An arginine stands at the center of this site, long, positively charged and set on a helix among acidic, aromatic and small residues. What should an antibody place around it? The target is an ANR family transcriptional regulator from Pasteurellaceae, and the binder is an antibody Fv, a heavy-chain and a light-chain variable domain.

Target: MKTLLRVYLEQADNAAQHEREEKFSIAATKWRSAFHIAPNEKERDWTFACAEYCFKRAIENGQIAIKKTRQLDFQQFMESENA
Starting binder: VH: QVQLQESGPGLVKPSETLSLTCTVSGGSLNIRFDAWGWIRQPPGKGLEWIGSIDHSGSTYYNPSLKSRVTISVDTSKNQFSLKMNSMTAADTAVYYCARIDHRRLSRSLRLYNYRFDYWGQGTLVTVSS VL: QSALTQPPSVSGAPGQRVAISCTGSSANIGDLNFVHWYQQLPRTAPKLLIYGNDKRASGVPDRFSGSQSGTSASLVITGLQPEDEADYFCQSYDDSLDAAVFGTGTKVTVL

In silico complex, binder last:
């Protein structure tokens, strides 16, 4: 049985691996998932920043289509896992 | 692509200090999610972690070796170094430098992901009179 | 005196399955301690093979797999090939020693 902390660590490590491979769209999704299960405020802030970085890089690399309201797109992206 | 190369003397006299340098190319020592380490392997035997240095300059040493090991970085040359005092014949080994793949984990969590994803070719250091 | 113990050798014919155990303790293998595996071909440096218990490093074929249960880990090679003949090391972090620790190593021989 895995602890909640171990689940977070595996998710964050998986996100970091995709980011290292420049799979930024996938990495942003994984960082978002880690954000929602982060064990404290410091890890939550860290994963939020990582998700934002990867989301921006995915747009720059053409991995995520972007609409004209770009700033709202990231806010919506982070909230979409809460449905 | 990151490449690592060890350099230093292949022969060290007993009681002297070993000094090795690892030159990093195709990457930077300033990257916040990387750390850099030294591992050794006596001929025909297993691997022993010596220590590492992270992006903030913090060092981590194998407790069995800590009293005689110093790891440092020179960012202007993109190099990191190992000094090991009081060498004996038991210290004869191939010495490897390696990148520790921390990814972008916080300091409190990265120790659970200590893994070595790129290695130098290794350099044999013989301790003999 | 290694914190992680492996069998000294295992062997198999081409196409067969071999498994390598890595036995530790609650201080170095468990819920909070990930296990990594390295392949060392003759006269070469180790190469990261498996990380985080069960994730393959880039370029590693899917015939290599890893798992962890209790205080032990396992590396499995299916469809054994002649180029798999090498030394294999597990590695983790030991909370009691406050150190990265390597297993004793296993030589895989392809018959």
């Amino acid at each position: 049985m895995k602890t909640l902390l171990r689940v977070y660590l595996e998710q964050a490590d998986n996100a970091a691996q995709h980011e290292r491979e420049e799979k930024f769209s996938i990495a942003a999704t994984k960082w978002r998932s880690a954000f929602h299960i982060a064990p404290n405020e410091k890890e939550r802030d860290w994963t939020f920043a990582c998700a934002e970085y990867c989301f921006k890089r995915a747009i720059e690399n053409g991995q995520i289509a972007i609409k004209k309201t770009r700033q709202l797109d990231f806010q919506q992206f982070m909230e979409s896992e809460n449905a | 692509q990151v490449q690592l190369q060890e350099s230093g003397p292949g022969l060290v006299k007993p009681s002297e200090t070993l000094s090795l340098t690892c030159t990093v190319s195709g990457g930077s020592l300033n990257i916040r999610f990387d750390a850099w380490g030294w591992i050794r392997q006596p001929p025909g035997k297993g691997l022993e972690w010596i220590g590492s240095i992270d992006h903030s300059g913090s060092t981590y040493y194998n407790p069995s070796l800590k009293s005689r090991v110093t790891i440092s970085v020179d960012t202007s040359k993109n190099q990191f170094s190992l000094k090991m005092n009081s060498m004996t014949a038991a210290d004869t080994a191939v010495y490897y430098c390696a990148r520790i793949d921390h990814r972008r984990l916080s300091r409190s969590l990265r120790l659970y992901n200590y893994r070595f994803d790129y290695w130098g070719q290794g350099t044999l250091v013989t301790v003999s009179s | 005196q290694s914190a992680l113990t492996q069998p000294p050798s295992v062997s198999g014919a081409p196409g067969q399955r071999v498994a390598i155990s890595c036995t530790g303790s609650s201080a170095n293998i468990g819920d909070l301690n990930f296990v990594h595996w390295y392949q060392q071909l003759p006269r070469t440096a180790p190469k990261l093979l498996i990380y985080g218990n069960d994730k393959r490093a880039s370029g590693v074929p899917d015939r290599f797999s890893g798992s962890q249960s209790g205080t032990s880990a396992s590396l499995v090679i299916t469809g054994l090939q002649p180029e798999d003949e090498a030394d294999y090391f597990c590695q983790s972090y030991d909370d009691s020693l406050d150190a990265a620790v390597f297993g004793t190593g296993t030589k895989v021989t392809v018959l």

Residues are numbered sequentially along each chain. The arginine is target Arg20. In the starting model, heavy-chain Asp34 forms a salt bridge with it, while the third heavy-chain CDR loop (CDR-H3) lies across the neighboring helices. The light chain's first loop (CDR-L1) sits near target Thr3, Leu5 and Arg6.

Nothing here has been tested at the bench: the structures are computed, and each effect is called from a structure predictor's own rating of the interface. Whether any of these designs really binds is unknown.

## Step 1: heavy-chain position 99

Q: Heavy-chain Arg99, in CDR-H3, packs against target Arg20 despite their matching positive charges. What happens with Arg99Asp, which puts a negative charge there instead?

A: Predicted binding is reduced, so Arg99 stays. The variant's pose is too uncertain to read contacts from. Opposite charges attract, so charge alone doesn't explain this result.

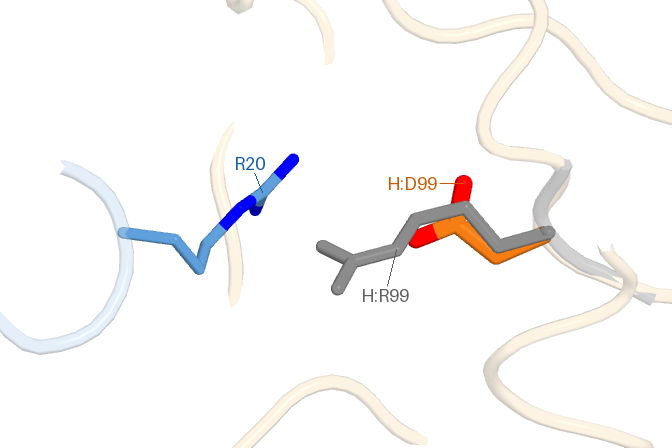
Heavy-chain Arg99Asp near target Arg20, with the old side chain in gray, the new one in orange and the target in blue, the variant laid onto the earlier pose. Only one of the repeated predictions is pictured each time, with dashes for its possible hydrogen bonds; some don't hold up in repeat predictions, and the text doesn't count them.

## Step 2: heavy-chain 99 and 104, light-chain 30

Q: Three replacements arrive together: heavy-chain Arg99Lys and Arg104Thr, and light-chain Gly30Thr. Arg99 packs on target Arg20, Arg104 makes only slight contact with target Trp46, and Gly30 gives a backbone hydrogen bond to target Arg6. Does the set help?

A: It doesn't; predicted affinity decreases, and the working design is kept. No reliable pose shows the new contacts, and the loss can't be assigned to any one of the three.

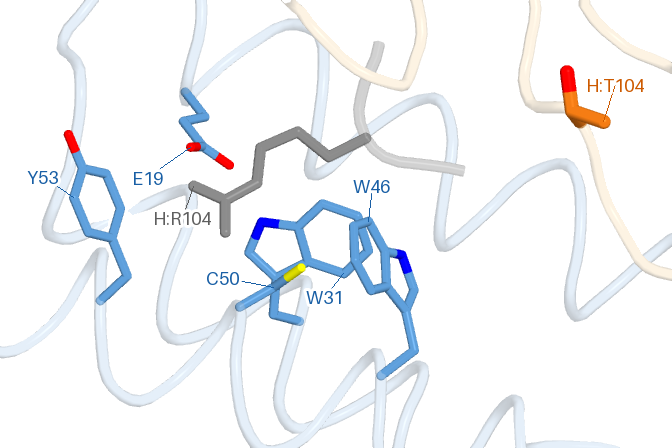
Heavy-chain Arg104Thr, laid onto the earlier pose, with target Glu19, Trp31, Trp46, Cys50 and Tyr53.

## Step 3: heavy-chain position 108

Q: Heavy-chain Ser108, also in CDR-H3, only grazes target Glu43. Would a larger, greasy side chain, Ser108Leu, find more to hold?

A: Predicted binding is essentially unchanged, and the serine remains. The new contacts can't be read with confidence, but a residue that touches little may have little to lose.

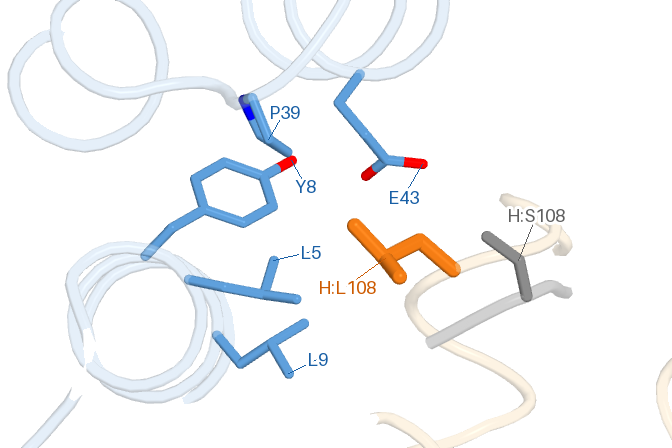
Heavy-chain Ser108Leu with target Leu5, Tyr8, Leu9, Pro39 and Glu43.

## Step 4: light-chain position 31

Q: Light-chain Asp31, in CDR-L1, packs on target Thr3 and makes a backbone hydrogen bond to target Arg6. What does Asp31Glu change, keeping the charge but lengthening the side chain?

A: Predicted binding is improved, and Glu31 joins the working design. It hydrogen-bonds to Thr3, packs on both Thr3 and Leu5, and keeps the backbone bond to Arg6. The likely reason is reach: glutamate is one carbon longer.

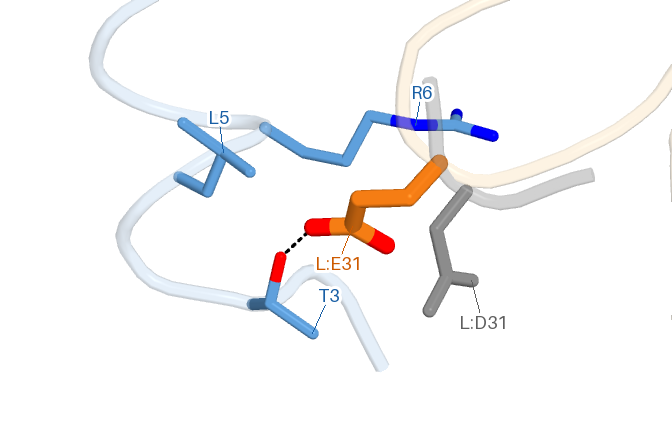
Light-chain Asp31Glu with target Thr3, Leu5 and Arg6, the old binder laid onto the new pose.

## Step 5: heavy-chain position 108 again

Q: Ser108Leu is now tried on the new working design. Here heavy-chain Ser108 is busier: it hydrogen-bonds to target Asn40 and Glu43, packs on Lys42, and adds a backbone hydrogen bond to Glu43. Does the replacement fare as it did before?

A: This time predicted affinity decreases, and Ser108 stays. Leu108 packs on Glu43 alone, and the pose shifts. Heavy-chain Arg104 gains packing on target Trp46, but Leu105 loses its contact with target Asp13. Probably the cost lies in polarity, since leucine's side chain can't hydrogen-bond.

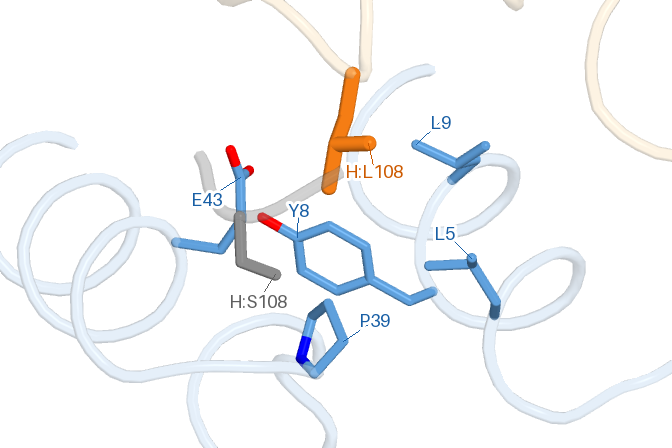
Heavy-chain Ser108Leu on the newer design, with target Leu5, Tyr8, Leu9, Pro39 and Glu43, the old binder laid onto the new pose.

## Step 6: heavy-chain position 101

Q: Heavy-chain Asp101, in CDR-H3, packs on target Arg20 and forms a salt bridge with it. Asp101Phe gives up that charge pair for an aromatic ring. Is the trade worthwhile?

A: Predicted binding is improved, and Phe101 is carried forward. The ring packs on target Asp13, Ala16 and Arg20, while neighboring Ile100 gains a backbone hydrogen bond to Arg20. A plausible reading is that the larger surface of phenylalanine more than repays the lost salt bridge, with heavy-chain Asp34 still there to pair with Arg20.

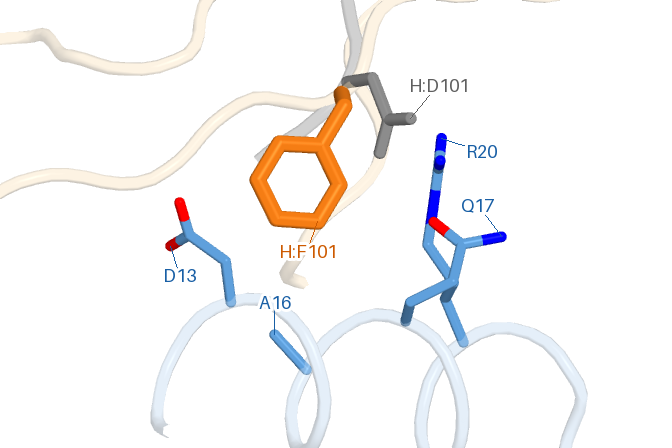
Heavy-chain Asp101Phe with target Asp13, Ala16, Gln17 and Arg20.

## Step 7: heavy-chain position 34

Q: That leaves heavy-chain Asp34, in the first heavy-chain loop (CDR-H1), in its salt bridge with target Arg20. Could an aromatic ring serve here too, as Asp34Tyr?

A: Predicted affinity decreases sharply, and Asp34 is retained. No trustworthy pose shows where the tyrosine goes, but it is neutral and can't replace the salt bridge, which probably accounts for much of the loss.

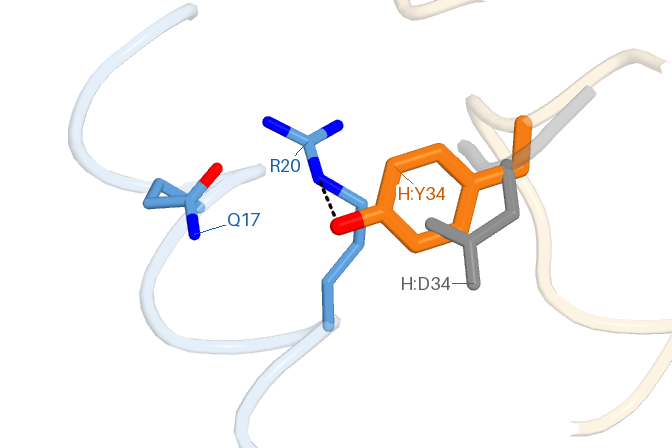
Heavy-chain Asp34Tyr with target Gln17 and Arg20.

## Step 8: heavy-chain 103 and 115, light-chain 31

Q: Consider heavy-chain Arg103Tyr and Arg115Val with light-chain Glu31Ser. Arg103 makes slight contacts with several target residues, including Asp13, Glu43 and Trp46. Arg115 hydrogen-bonds to target Gln17, near the like-charged Arg20. Glu31 holds Thr3, Leu5 and Arg6. What do three smaller or uncharged side chains do?

A: Predicted binding is reduced, and none is kept. Tyr103 makes only slight contact with Asp13, Val115 has no steady contact, and Ser31 keeps just the backbone bond to Arg6. The pose also shifts, costing heavy-chain Phe101 its packing on Asp13 and Ala16. The lost contacts fit the result, but the three shares can't be separated.

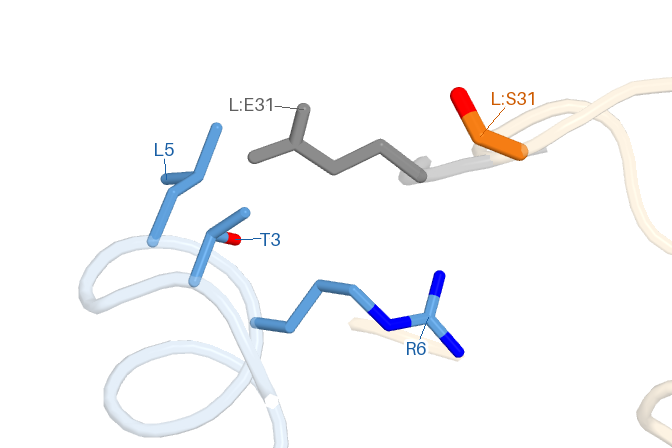
Light-chain Glu31Ser with target Thr3, Leu5 and Arg6.

## Step 9: heavy-chain position 107

Q: Heavy-chain Arg107, in CDR-H3, packs on target Lys42, another positive residue. What does Arg107Trp do?

A: The working design gains Trp107, because predicted affinity increases. The tryptophan packs on target Glu43, and heavy-chain Phe33 now packs on Arg20. Removing a positive charge from beside Lys42 while adding a broad aromatic surface may explain the gain.

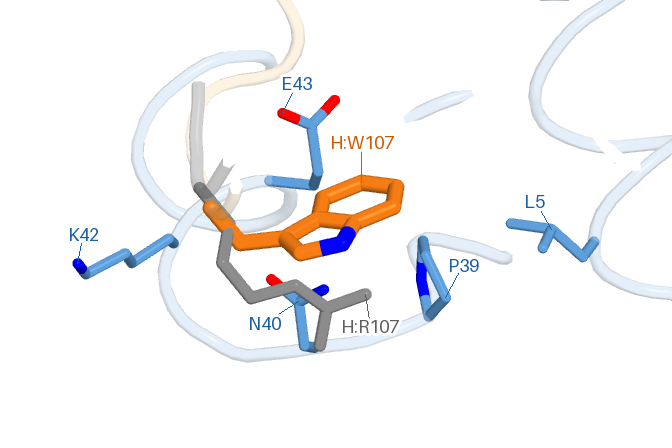
Heavy-chain Arg107Trp with target Leu5, Pro39, Asn40, Lys42 and Glu43.

## Step 10: heavy-chain position 101, a charge

Q: Heavy-chain Phe101 packs on target Ala16 and Arg20. Phe101Glu restores a negative charge beside Arg20, on a longer side chain than the original aspartate. Does it do better than the ring?

A: Predicted binding is greatly reduced, and Phe101 stays. Glu101 does form the salt bridge with Arg20, and heavy-chain Arg103 gains one with target Glu19. Yet heavy-chain Ile31 and Phe33 lose their packing on Arg20, and Phe33 also leaves Ala16. The new charge pairs apparently don't repay the lost packing.

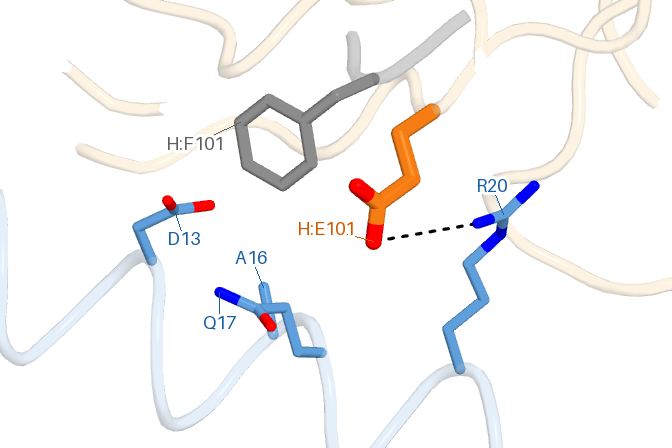
Heavy-chain Phe101Glu with target Asp13, Ala16, Gln17 and Arg20.

## Step 11: light-chain position 51

Q: Light-chain Tyr51, a framework residue, has only a slight contact with target Asp13. Tyr51Phe removes a single hydroxyl. Can so small a change matter?

A: Predicted affinity decreases, and the tyrosine is kept. Phe51 actually packs on target Gln17, and heavy-chain Trp107 gains contact with Lys42, so the contacts don't explain the loss.

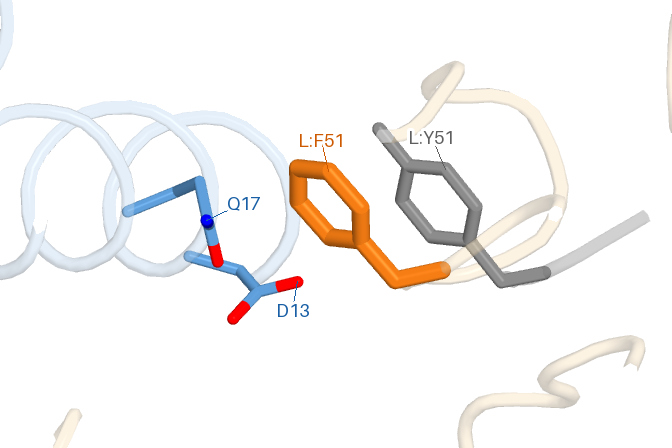
Light-chain Tyr51Phe with target Asp13 and Gln17.

## Step 12: heavy-chain 33 and 107, light-chain 31

Q: Next come heavy-chain Phe33His and Trp107Arg with light-chain Glu31Asp, the latter two restoring starting residues. Phe33, in CDR-H1, packs on target Ala16, Glu19, Arg20, Trp31 and Trp46. Trp107 packs on Glu43, and Glu31 holds Thr3, Leu5 and Arg6. How does the set fare?

A: Predicted binding is reduced, and all three are dropped. His33 hydrogen-bonds to Glu19 but loses Trp46, Arg107 only brushes Lys42, and Asp31 gains a salt bridge with Arg6 but loses Thr3. The two reversals fit the gains seen when those residues were first replaced, though histidine's share remains unknown.

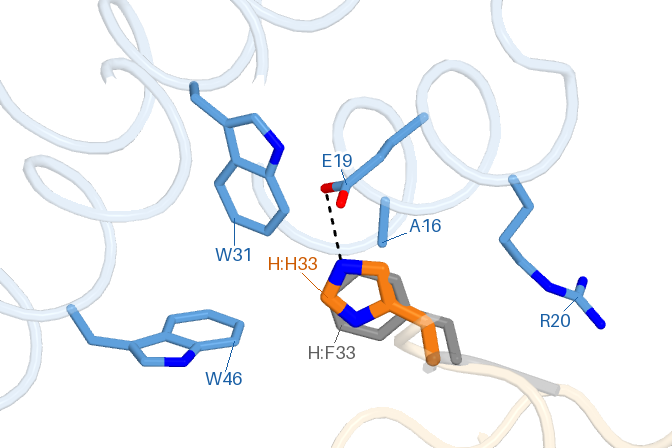
Heavy-chain Phe33His with target Ala16, Glu19, Arg20, Trp31 and Trp46.

## Step 13: heavy-chain 101, light-chain 30 and 32

Q: Would still larger side chains help? Heavy-chain Phe101Trp is joined by light-chain Gly30Arg and Leu32Phe. Phe101 packs on target Ala16 and Arg20, Gly30 lies loosely near Arg6, and Leu32 packs on Leu5.

A: Predicted affinity decreases, leaving the working design as it was. Trp101 and Phe32 keep their predecessors' contacts, but Arg30 finds no steady partner, and heavy-chain Phe33 loses Arg20 and Trp46. Bringing a positive charge near Arg6 may hurt, but no single replacement can be blamed.

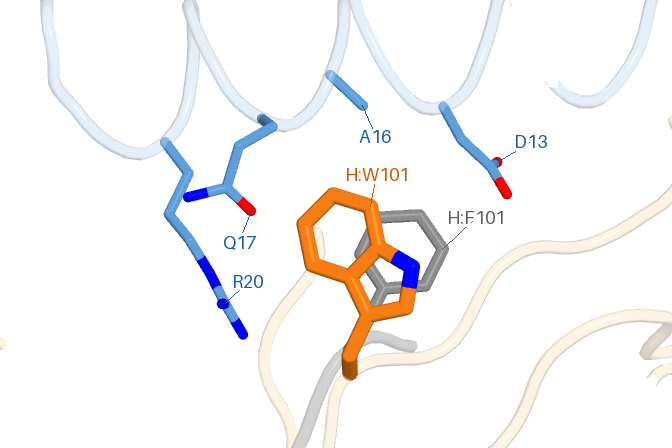
Heavy-chain Phe101Trp with target Asp13, Ala16, Gln17 and Arg20.

## Step 14: heavy-chain 99 and 101, light-chain 30

Q: Heavy-chain Arg99Asp returns, with heavy-chain Phe101Val and light-chain Gly30Asp. Arg99 sits near the like-charged Arg20, Phe101 packs on Ala16 and Arg20, and Gly30 lies loosely near Arg6. Do two new negative charges near target arginines pay off?

A: Predicted binding is greatly reduced, and nothing is carried forward. No dependable pose is available. Valine is smaller than phenylalanine and has no ring, which may contribute, but the three effects are entangled.

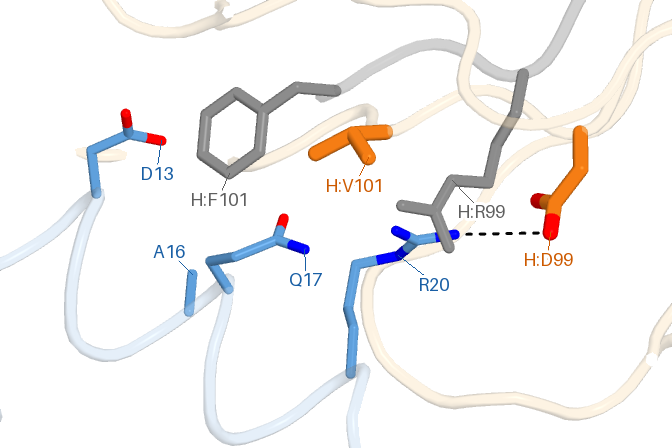
Heavy-chain Arg99Asp and Phe101Val with target Asp13, Ala16, Gln17 and Arg20.

## Step 15: heavy-chain 106, light-chain 53 and 54

Q: Heavy-chain Ser106Thr comes with light-chain Asn53Ser and Asp54Arg. Ser106 packs on target Lys42 and hydrogen-bonds to Glu43 through both its backbone and its side chain. Asn53 barely meets Arg6. Asp54 forms a salt bridge with Lys2 but lies near the like-charged Glu10. What does the trio do?

A: Predicted binding is improved, and all three enter the working design. Thr106 keeps the hydrogen bonds and also packs on Glu43 and Trp46. Arg54 exchanges the Lys2 salt bridge for one with Glu10, and Ser53 still touches little. Threonine's extra methyl plausibly helps, but the gain belongs to the set.

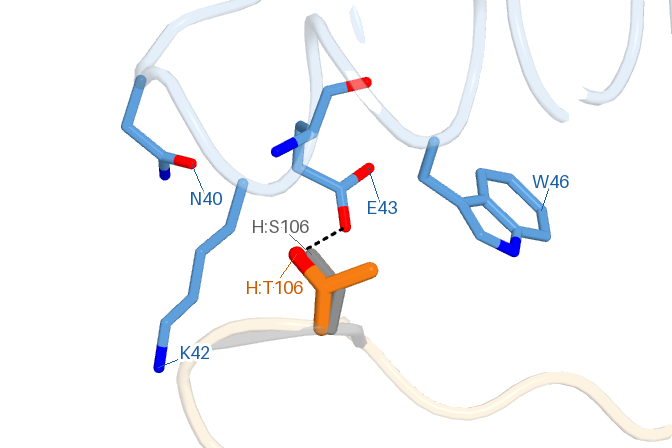
Heavy-chain Ser106Thr with target Asn40, Lys42, Glu43 and Trp46.

## Step 16: heavy-chain 33 and 115, light-chain 31

Q: Three charges change: heavy-chain Phe33Glu and Arg115Asp, and light-chain Glu31Lys. Phe33 packs on target Ala16, Glu19, Arg20, Trp31 and Trp46. Arg115 forms a salt bridge with Asp13, and Glu31 holds Thr3, Leu5 and Arg6. Can the interface absorb this?

A: Predicted affinity decreases sharply, and all three are rejected. Glu33 merely grazes target Tyr53, and Lys31 keeps only its backbone bond to Arg6. Asp115 gains a salt bridge with Arg20, but the pose shifts and heavy-chain Asp34 loses its own. Losing Phe33's wide packing probably matters, though the set hides its share.

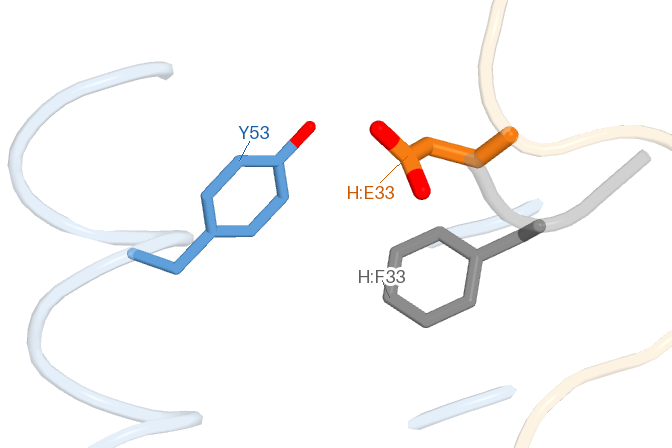
Heavy-chain Phe33Glu near target Tyr53, the old binder laid onto the new pose.

## What this target wants

The best design overall is the one reached at step 15. It carries heavy-chain Asp101Phe, Ser106Thr and Arg107Trp, and light-chain Asp31Glu, Asn53Ser and Asp54Arg. Its predicted binding is far better than the start's, with moderate confidence in the modelled interface.

Final binder: VH: QVQLQESGPGLVKPSETLSLTCTVSGGSLNIRFDAWGWIRQPPGKGLEWIGSIDHSGSTYYNPSLKSRVTISVDTSKNQFSLKMNSMTAADTAVYYCARIFHRRLTWSLRLYNYRFDYWGQGTLVTVSS VL: QSALTQPPSVSGAPGQRVAISCTGSSANIGELNFVHWYQQLPRTAPKLLIYGSRKRASGVPDRFSGSQSGTSASLVITGLQPEDEADYFCQSYDDSLDAAVFGTGTKVTVL

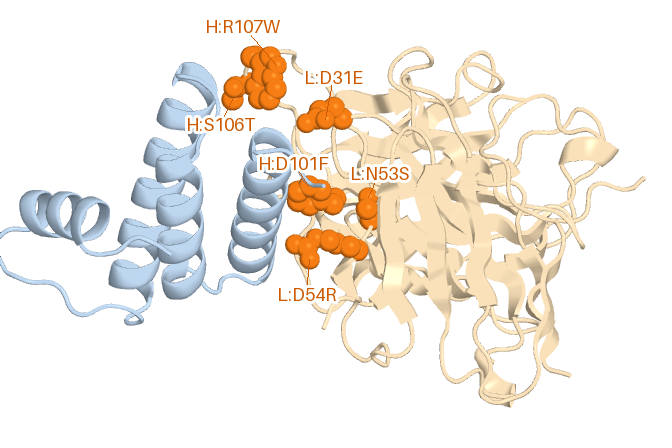
The whole final complex, with the target in pale blue, the binder in pale orange and the side chains that differ from the start as orange spheres.

Around target Arg20, the predictions favor one well-placed negative charge, heavy-chain Asp34, framed by aromatic packing. Position 101 favors phenylalanine: aspartate and glutamate each fare worse on their own, while tryptophan and valine appear only in losing sets. Phe33 also looks valuable, though its replacements were never tested alone. More negative charge near Arg20 is no sure gain, since Arg99Asp lowers predicted binding by itself.

Near target Lys42 and Glu43, the predictions favor tryptophan at heavy-chain 107 over arginine, and small hydroxyl side chains at 106 and 108. Threonine at 106 rests on a combined result, and leucine at 108 goes from neutral to harmful as the design changes.

On the light chain, position 31 favors glutamate, long enough to reach Thr3 and Leu5. Its shorter or positively charged substitutes all appear in losing sets. Tyr51 is best left alone, for reasons the contacts don't show. Gly30 is also safer kept, though its replacements never came singly.

What to avoid, then, is trading broad packing for a lone salt bridge, or removing the one charge that Arg20 already uses.